# Mutating a minibinder against a plant Tubby C-terminal domain

The surface covered by the binder consisted of a patch of β-strands, bordered by a short loop on one side and a longer loop on the other. It offered aromatic and aliphatic side chains for packing, along with exposed backbone for hydrogen bonding. The target was a Tubby C-terminal domain-containing protein from Petrosaviidae, and the binder was a 70-residue miniprotein.

Target sequence: MSRVHPTLRRTDDEEPATTADRPSIWTVWNKSSMGFHGTDGFSIYDSKGRLAFRVDNYSRKHKCFAGQLLLMDANGKALMALRPQQILSMHDRWSGFKGEGGLDPKCSRTHVFSMKRRSILQGCDKAEVYMDSPNDPSPLPRFKTEGCFRRRDCKILGSNGEEVAQISHKKVNRSVTLGDDVFSLIIQPYTDAELIMAFLVIMDRIC

Starting binder: MKIKVRVYLVSLLDLDPDVLKRPGNEVEVEPEEYEEFKKKLVDNNEVVEEIIRKGAVVFRQDGFYVIIKP

The strands included target residues T27, W29 and Y45, the short loop ran from D46 to R50, and the long loop from K170 to D181. All structures were predicted, and every judgment of binding was computed from them rather than measured. Each mutant was made from, and compared with, the best binder so far, termed the template.

## L9W and D14S

Swapping in L9W and D14S gave a weaker predicted binder. Binder L9, on the first strand, had packed against target W29, K170 and L178, while loop residue D14 only grazed target Y45. The mutant could not be placed reliably. Tryptophan may have been too bulky for the leucine's site.

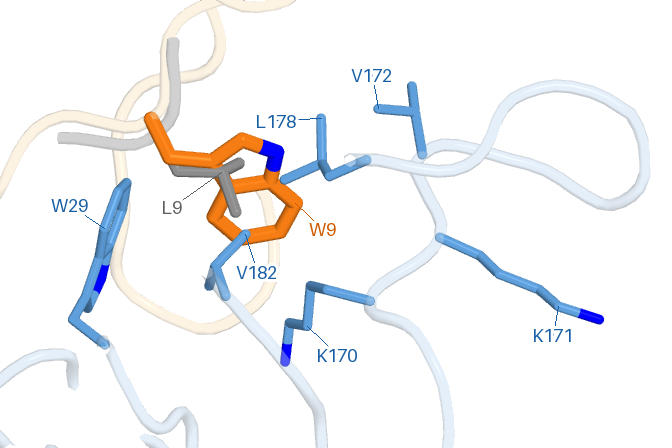
L9W beside target W29, K170 and L178, with the old side chain gray, the new one orange and target residues blue. Each close-up shows one of several predicted models, with close polar atoms joined by dashes; the description keeps to bonds found in a majority of the models.

## D62T and G63Y

Applied to the template, D62T and G63Y yielded a much looser predicted binder. Both positions lay in a binder loop that skimmed target S47, K48 and G49. No dependable pose emerged, perhaps because this close approach needed glycine's small size, or because an acid near target K170 was lost.

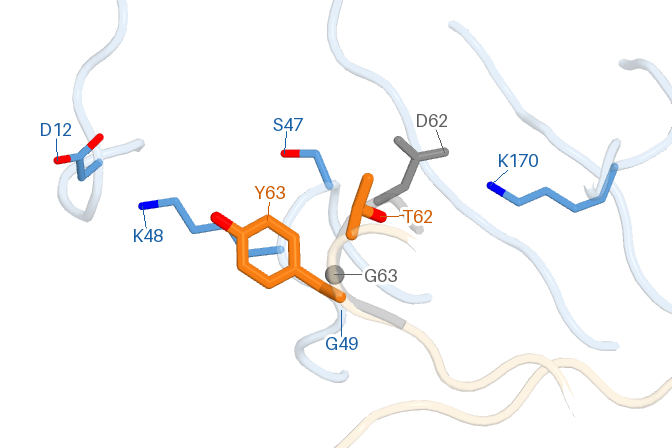
D62T and G63Y near target S47, K48, G49 and K170.

## L9E and Q61F

The modelled interaction of the L9E/Q61F mutant lost much of the template's strength. Binder Q61, on the third strand, had hydrogen-bonded to the backbone of target K171 and N173 and packed against V172. Phenylalanine could not make those bonds, and glutamate brought charge into a largely hydrophobic site. Either might explain the uncertain pose.

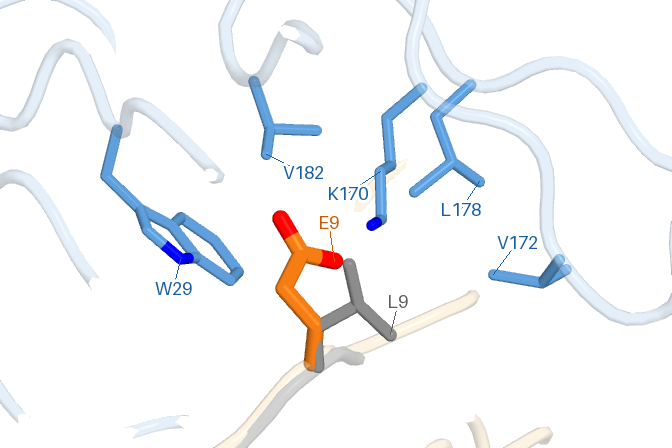
L9E, laid onto the template's pose, near target W29, K170 and L178.

## S11Y and R22Q

For predicted binding, S11Y with R22Q was very harmful. Binder S11, in a loop, had packed against target Y45 and hydrogen-bonded to the backbone of G49, whereas binder R22 had no lasting contact. Crowding by tyrosine was a plausible cause, but the mutant's placement was too uncertain to tell.

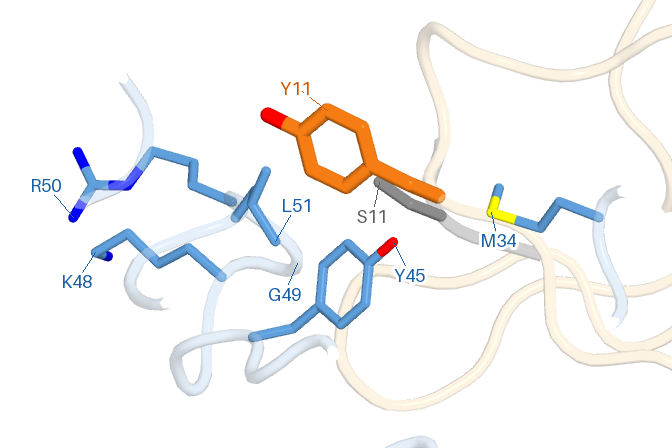
S11Y near target Y45, G49 and R50.

## L9V and Q61M

With L9V and Q61M swapped in, the binder was predicted to be far weaker. Even these milder changes left no trustworthy pose. Valine offered less reach toward target W29 and L178, and methionine lacked the amide that had bonded to the long loop's backbone.

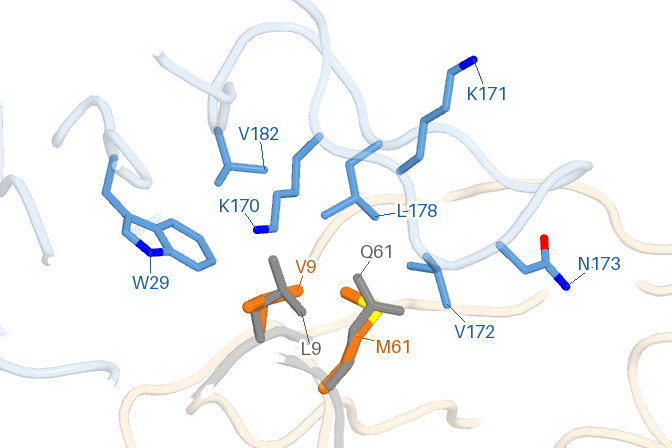
L9V and Q61M near target W29, K171, V172 and L178.

## R22S and V29G

R22S and V29G yielded a looser binder in the model. Binder S22 brushed target M34 and G35, and binder F64 gained contact with target W29. Glycine at binder position 29, however, gave up the packing against target V176 and may also have destabilized the second strand.

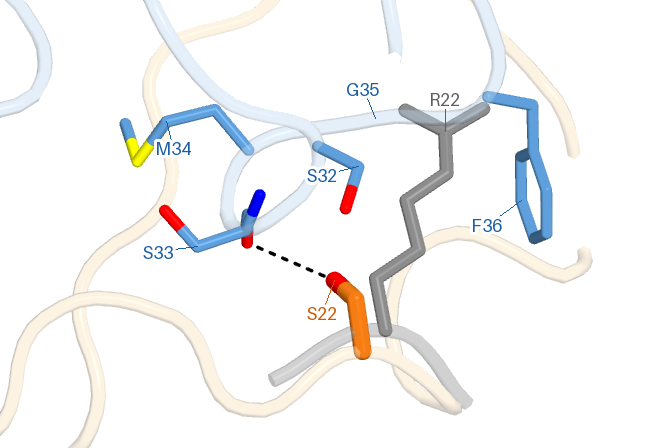
R22S near target M34 and G35.

## V7T and K40L

The V7T/K40L mutant's predicted interaction lost strength against the template. Polar threonine on the first strand only grazed target L178, where valine had packed, and leucine in a binder loop could not keep lysine's hydrogen bond to target N173. The binder shifted, rearranging its backbone-directed bonds and losing the contact between its V27 and target V176.

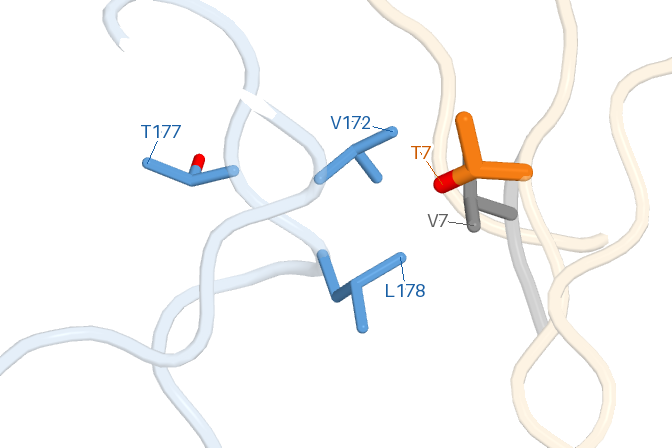
V7T near target V172, T177 and L178.

## E36N and Q61Y

E36N with Q61Y was harmful to predicted binding. Binder E36, on the helix, had made only marginal contact with target N173, so suspicion fell on replacing the well-connected Q61 with a bulky ring. No reliable pose was available to confirm this.

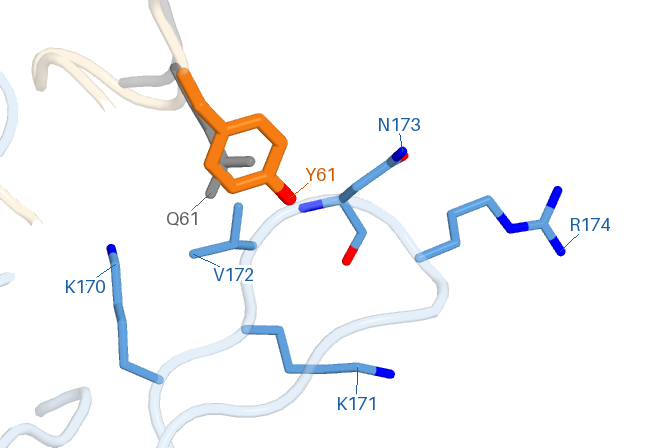
Q61Y near target K171, V172 and N173.

## N25Y and V27A

Swapping in N25Y and V27A produced a far stronger predicted binder, which became the template. On the second strand, N25 had packed against target L178 and bonded to the backbone of G179. Tyrosine packed against L178, G179 and D181 and hydrogen-bonded to D181, a good match for a ring tipped with a hydroxyl. The smaller A27 still touched target V176.

The pose shifted, giving binder G63 a backbone hydrogen bond with target S47 and binder E33 a bond to target N173, while binder S11 and K40 lost their hydrogen bonds. Neither mutation could be credited alone.

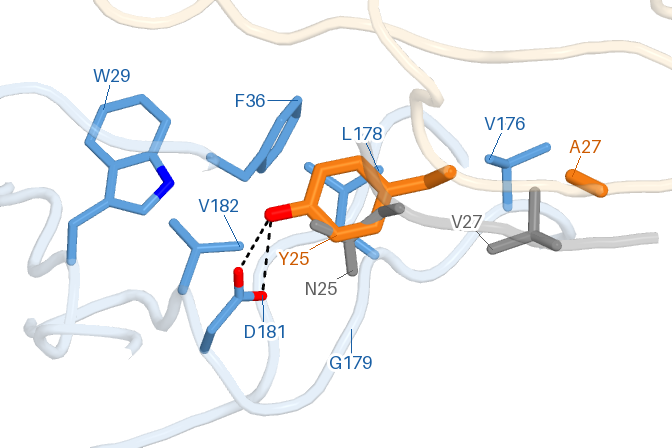
N25Y and V27A near target V176, L178, G179 and D181.

## Q61I and G63S

On the new template, Q61I and G63S yielded a much looser predicted binder with no clear pose. Isoleucine could not reproduce the bond to the backbone of target K171. Serine may also have disfavored the loop conformation that let binder G63 pair with target S47.

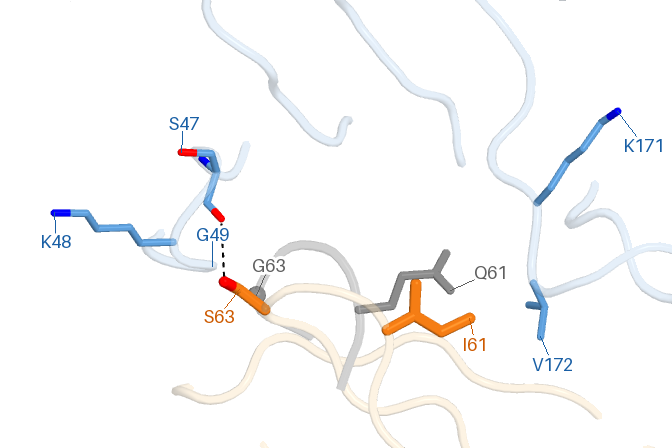
Q61I and G63S near target S47, K171 and V172.

## K40R and F64L

The modelled interaction of the K40R/F64L mutant gained strength, and both mutations were carried forward. Leucine on the fourth strand kept phenylalanine's contacts with target T27, W29, Y45 and G49, so an aromatic ring appeared unnecessary there. Binder R40 only brushed target V172, and binder S11 regained packing on target Y45. These small differences did not clearly explain the gain.

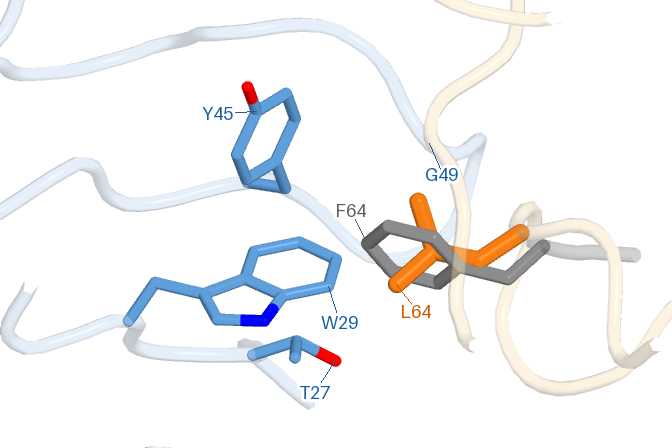
F64L against target T27, W29, Y45 and G49.

## S11P and P70V

For predicted binding, S11P with P70V was beneficial, and this mutant became the template. Where serine had packed only against target Y45, proline reached W29 as well. Neighboring binder L12 gained packing and a backbone hydrogen bond with target G49. Proline's compact ring probably suited the aromatic surface and steadied the loop. Position 70 made no lasting contact before or after, although its effect was not isolated.

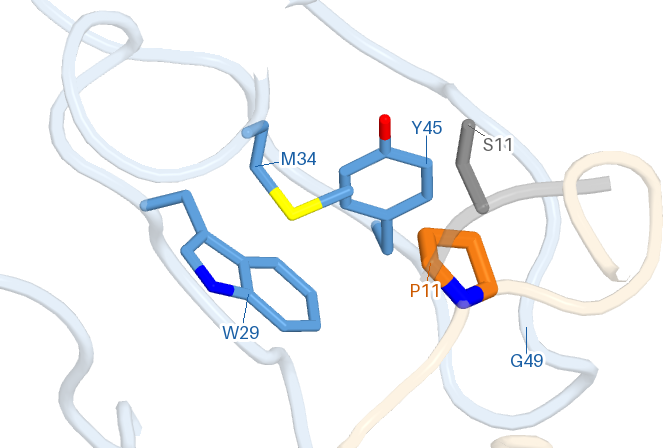
S11P near target W29, Y45 and G49.

## L9Y and Q61N

Introducing L9Y and Q61N left the binder far weaker in the prediction. Tyrosine kept target W29 but exchanged K170 and L178 for T27 and V182. Asparagine, one carbon shorter than glutamine, lost the bond to target K171, suggesting that reach mattered as well as the amide. The backbone bond between binder G63 and target S47 also disappeared.

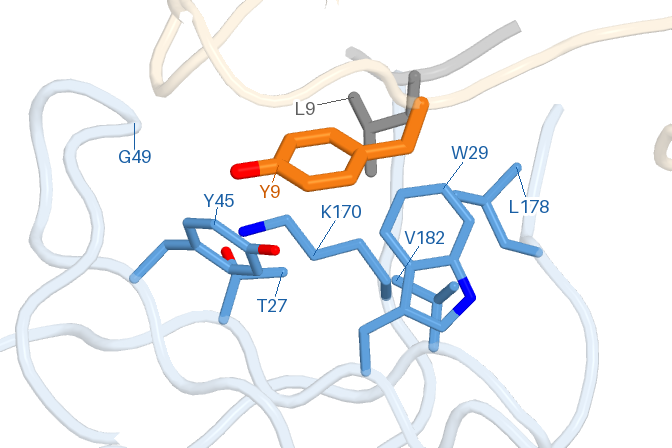
L9Y near target T27, W29, L178 and V182.

## L12R and E33I

L12R and E33I yielded a looser predicted binder. Arginine lost leucine's contacts with target G49 and R50, possibly through repulsion from R50. On the helix, isoleucine merely packed against target S175, where glutamate had hydrogen-bonded to both N173 and S175. New bonds to target N173 from binder E36, R40 and Q61 apparently did not compensate.

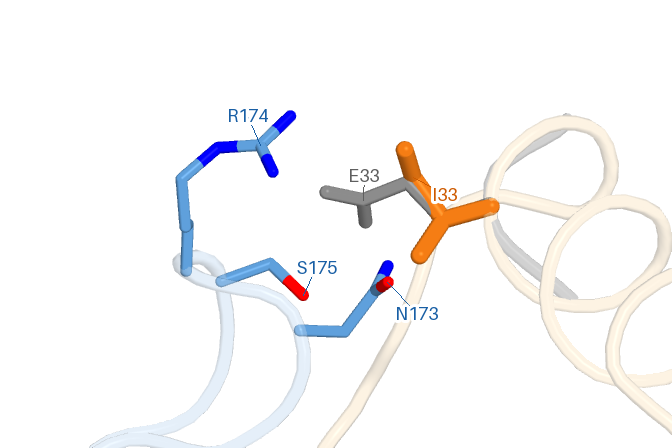
E33I near target N173, R174 and S175.

## L13I and E33A

The L13I/E33A mutant's predicted interaction lost considerable strength. Alanine made no sustained contact, again removing the bonds to target N173 and S175. Loop position 13 stayed off the interface, yet adjacent binder L12 lost its hold on target G49, so the damage may have come from both sites.

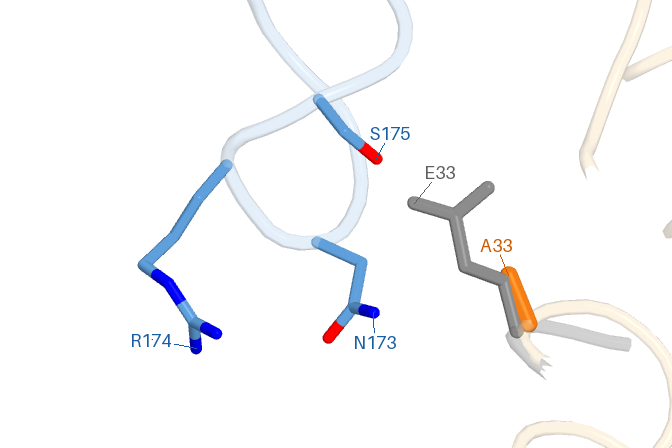
E33A near target N173, R174 and S175.

## What the target favored

The best design carried S11P, N25Y, V27A, K40R, F64L and P70V. It was predicted to bind far better than the starting binder, through a confidently modelled interface.

Final binder: MKIKVRVYLVPLLDLDPDVLKRPGYEAEVEPEEYEEFKKRLVDNNEVVEEIIRKGAVVFRQDGLYVIIKV

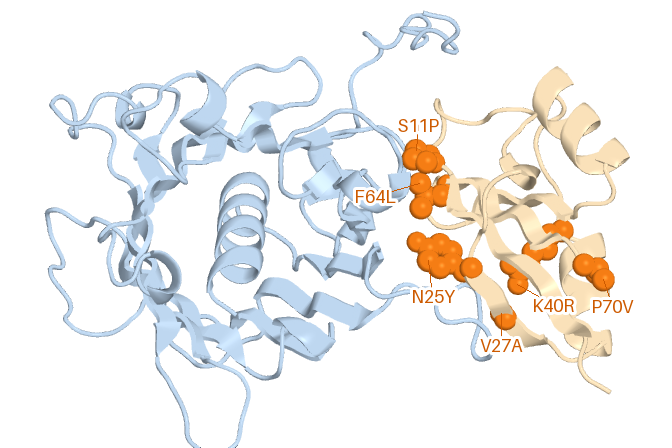
The final complex, with the target pale blue, the binder pale orange and side chains that differ from the start as orange spheres.

Because mutations came in pairs, preferences at single positions remained inferences. The predictions favored compact nonpolar side chains, binder L9, P11 and L64, around target W29. Along the target's long loop, they favored hydrophobic packing from binder V7, A27, F37, F59 and V66, with binder Y25 covering target L178 and bonding to D181.

Polar contacts framed this core. Binder Q61 reached the backbone of target K171, binder E33 bonded to target N173 and S175, and binder D62 formed a salt bridge with target K170. Binder L12 and G63 held the short loop through backbone bonds to target G49 and S47.

The predictions argued against replacing binder L9, Q61 or G63, putting a nonpolar residue at 33, or placing a large aromatic at 11 or a positive charge at 12.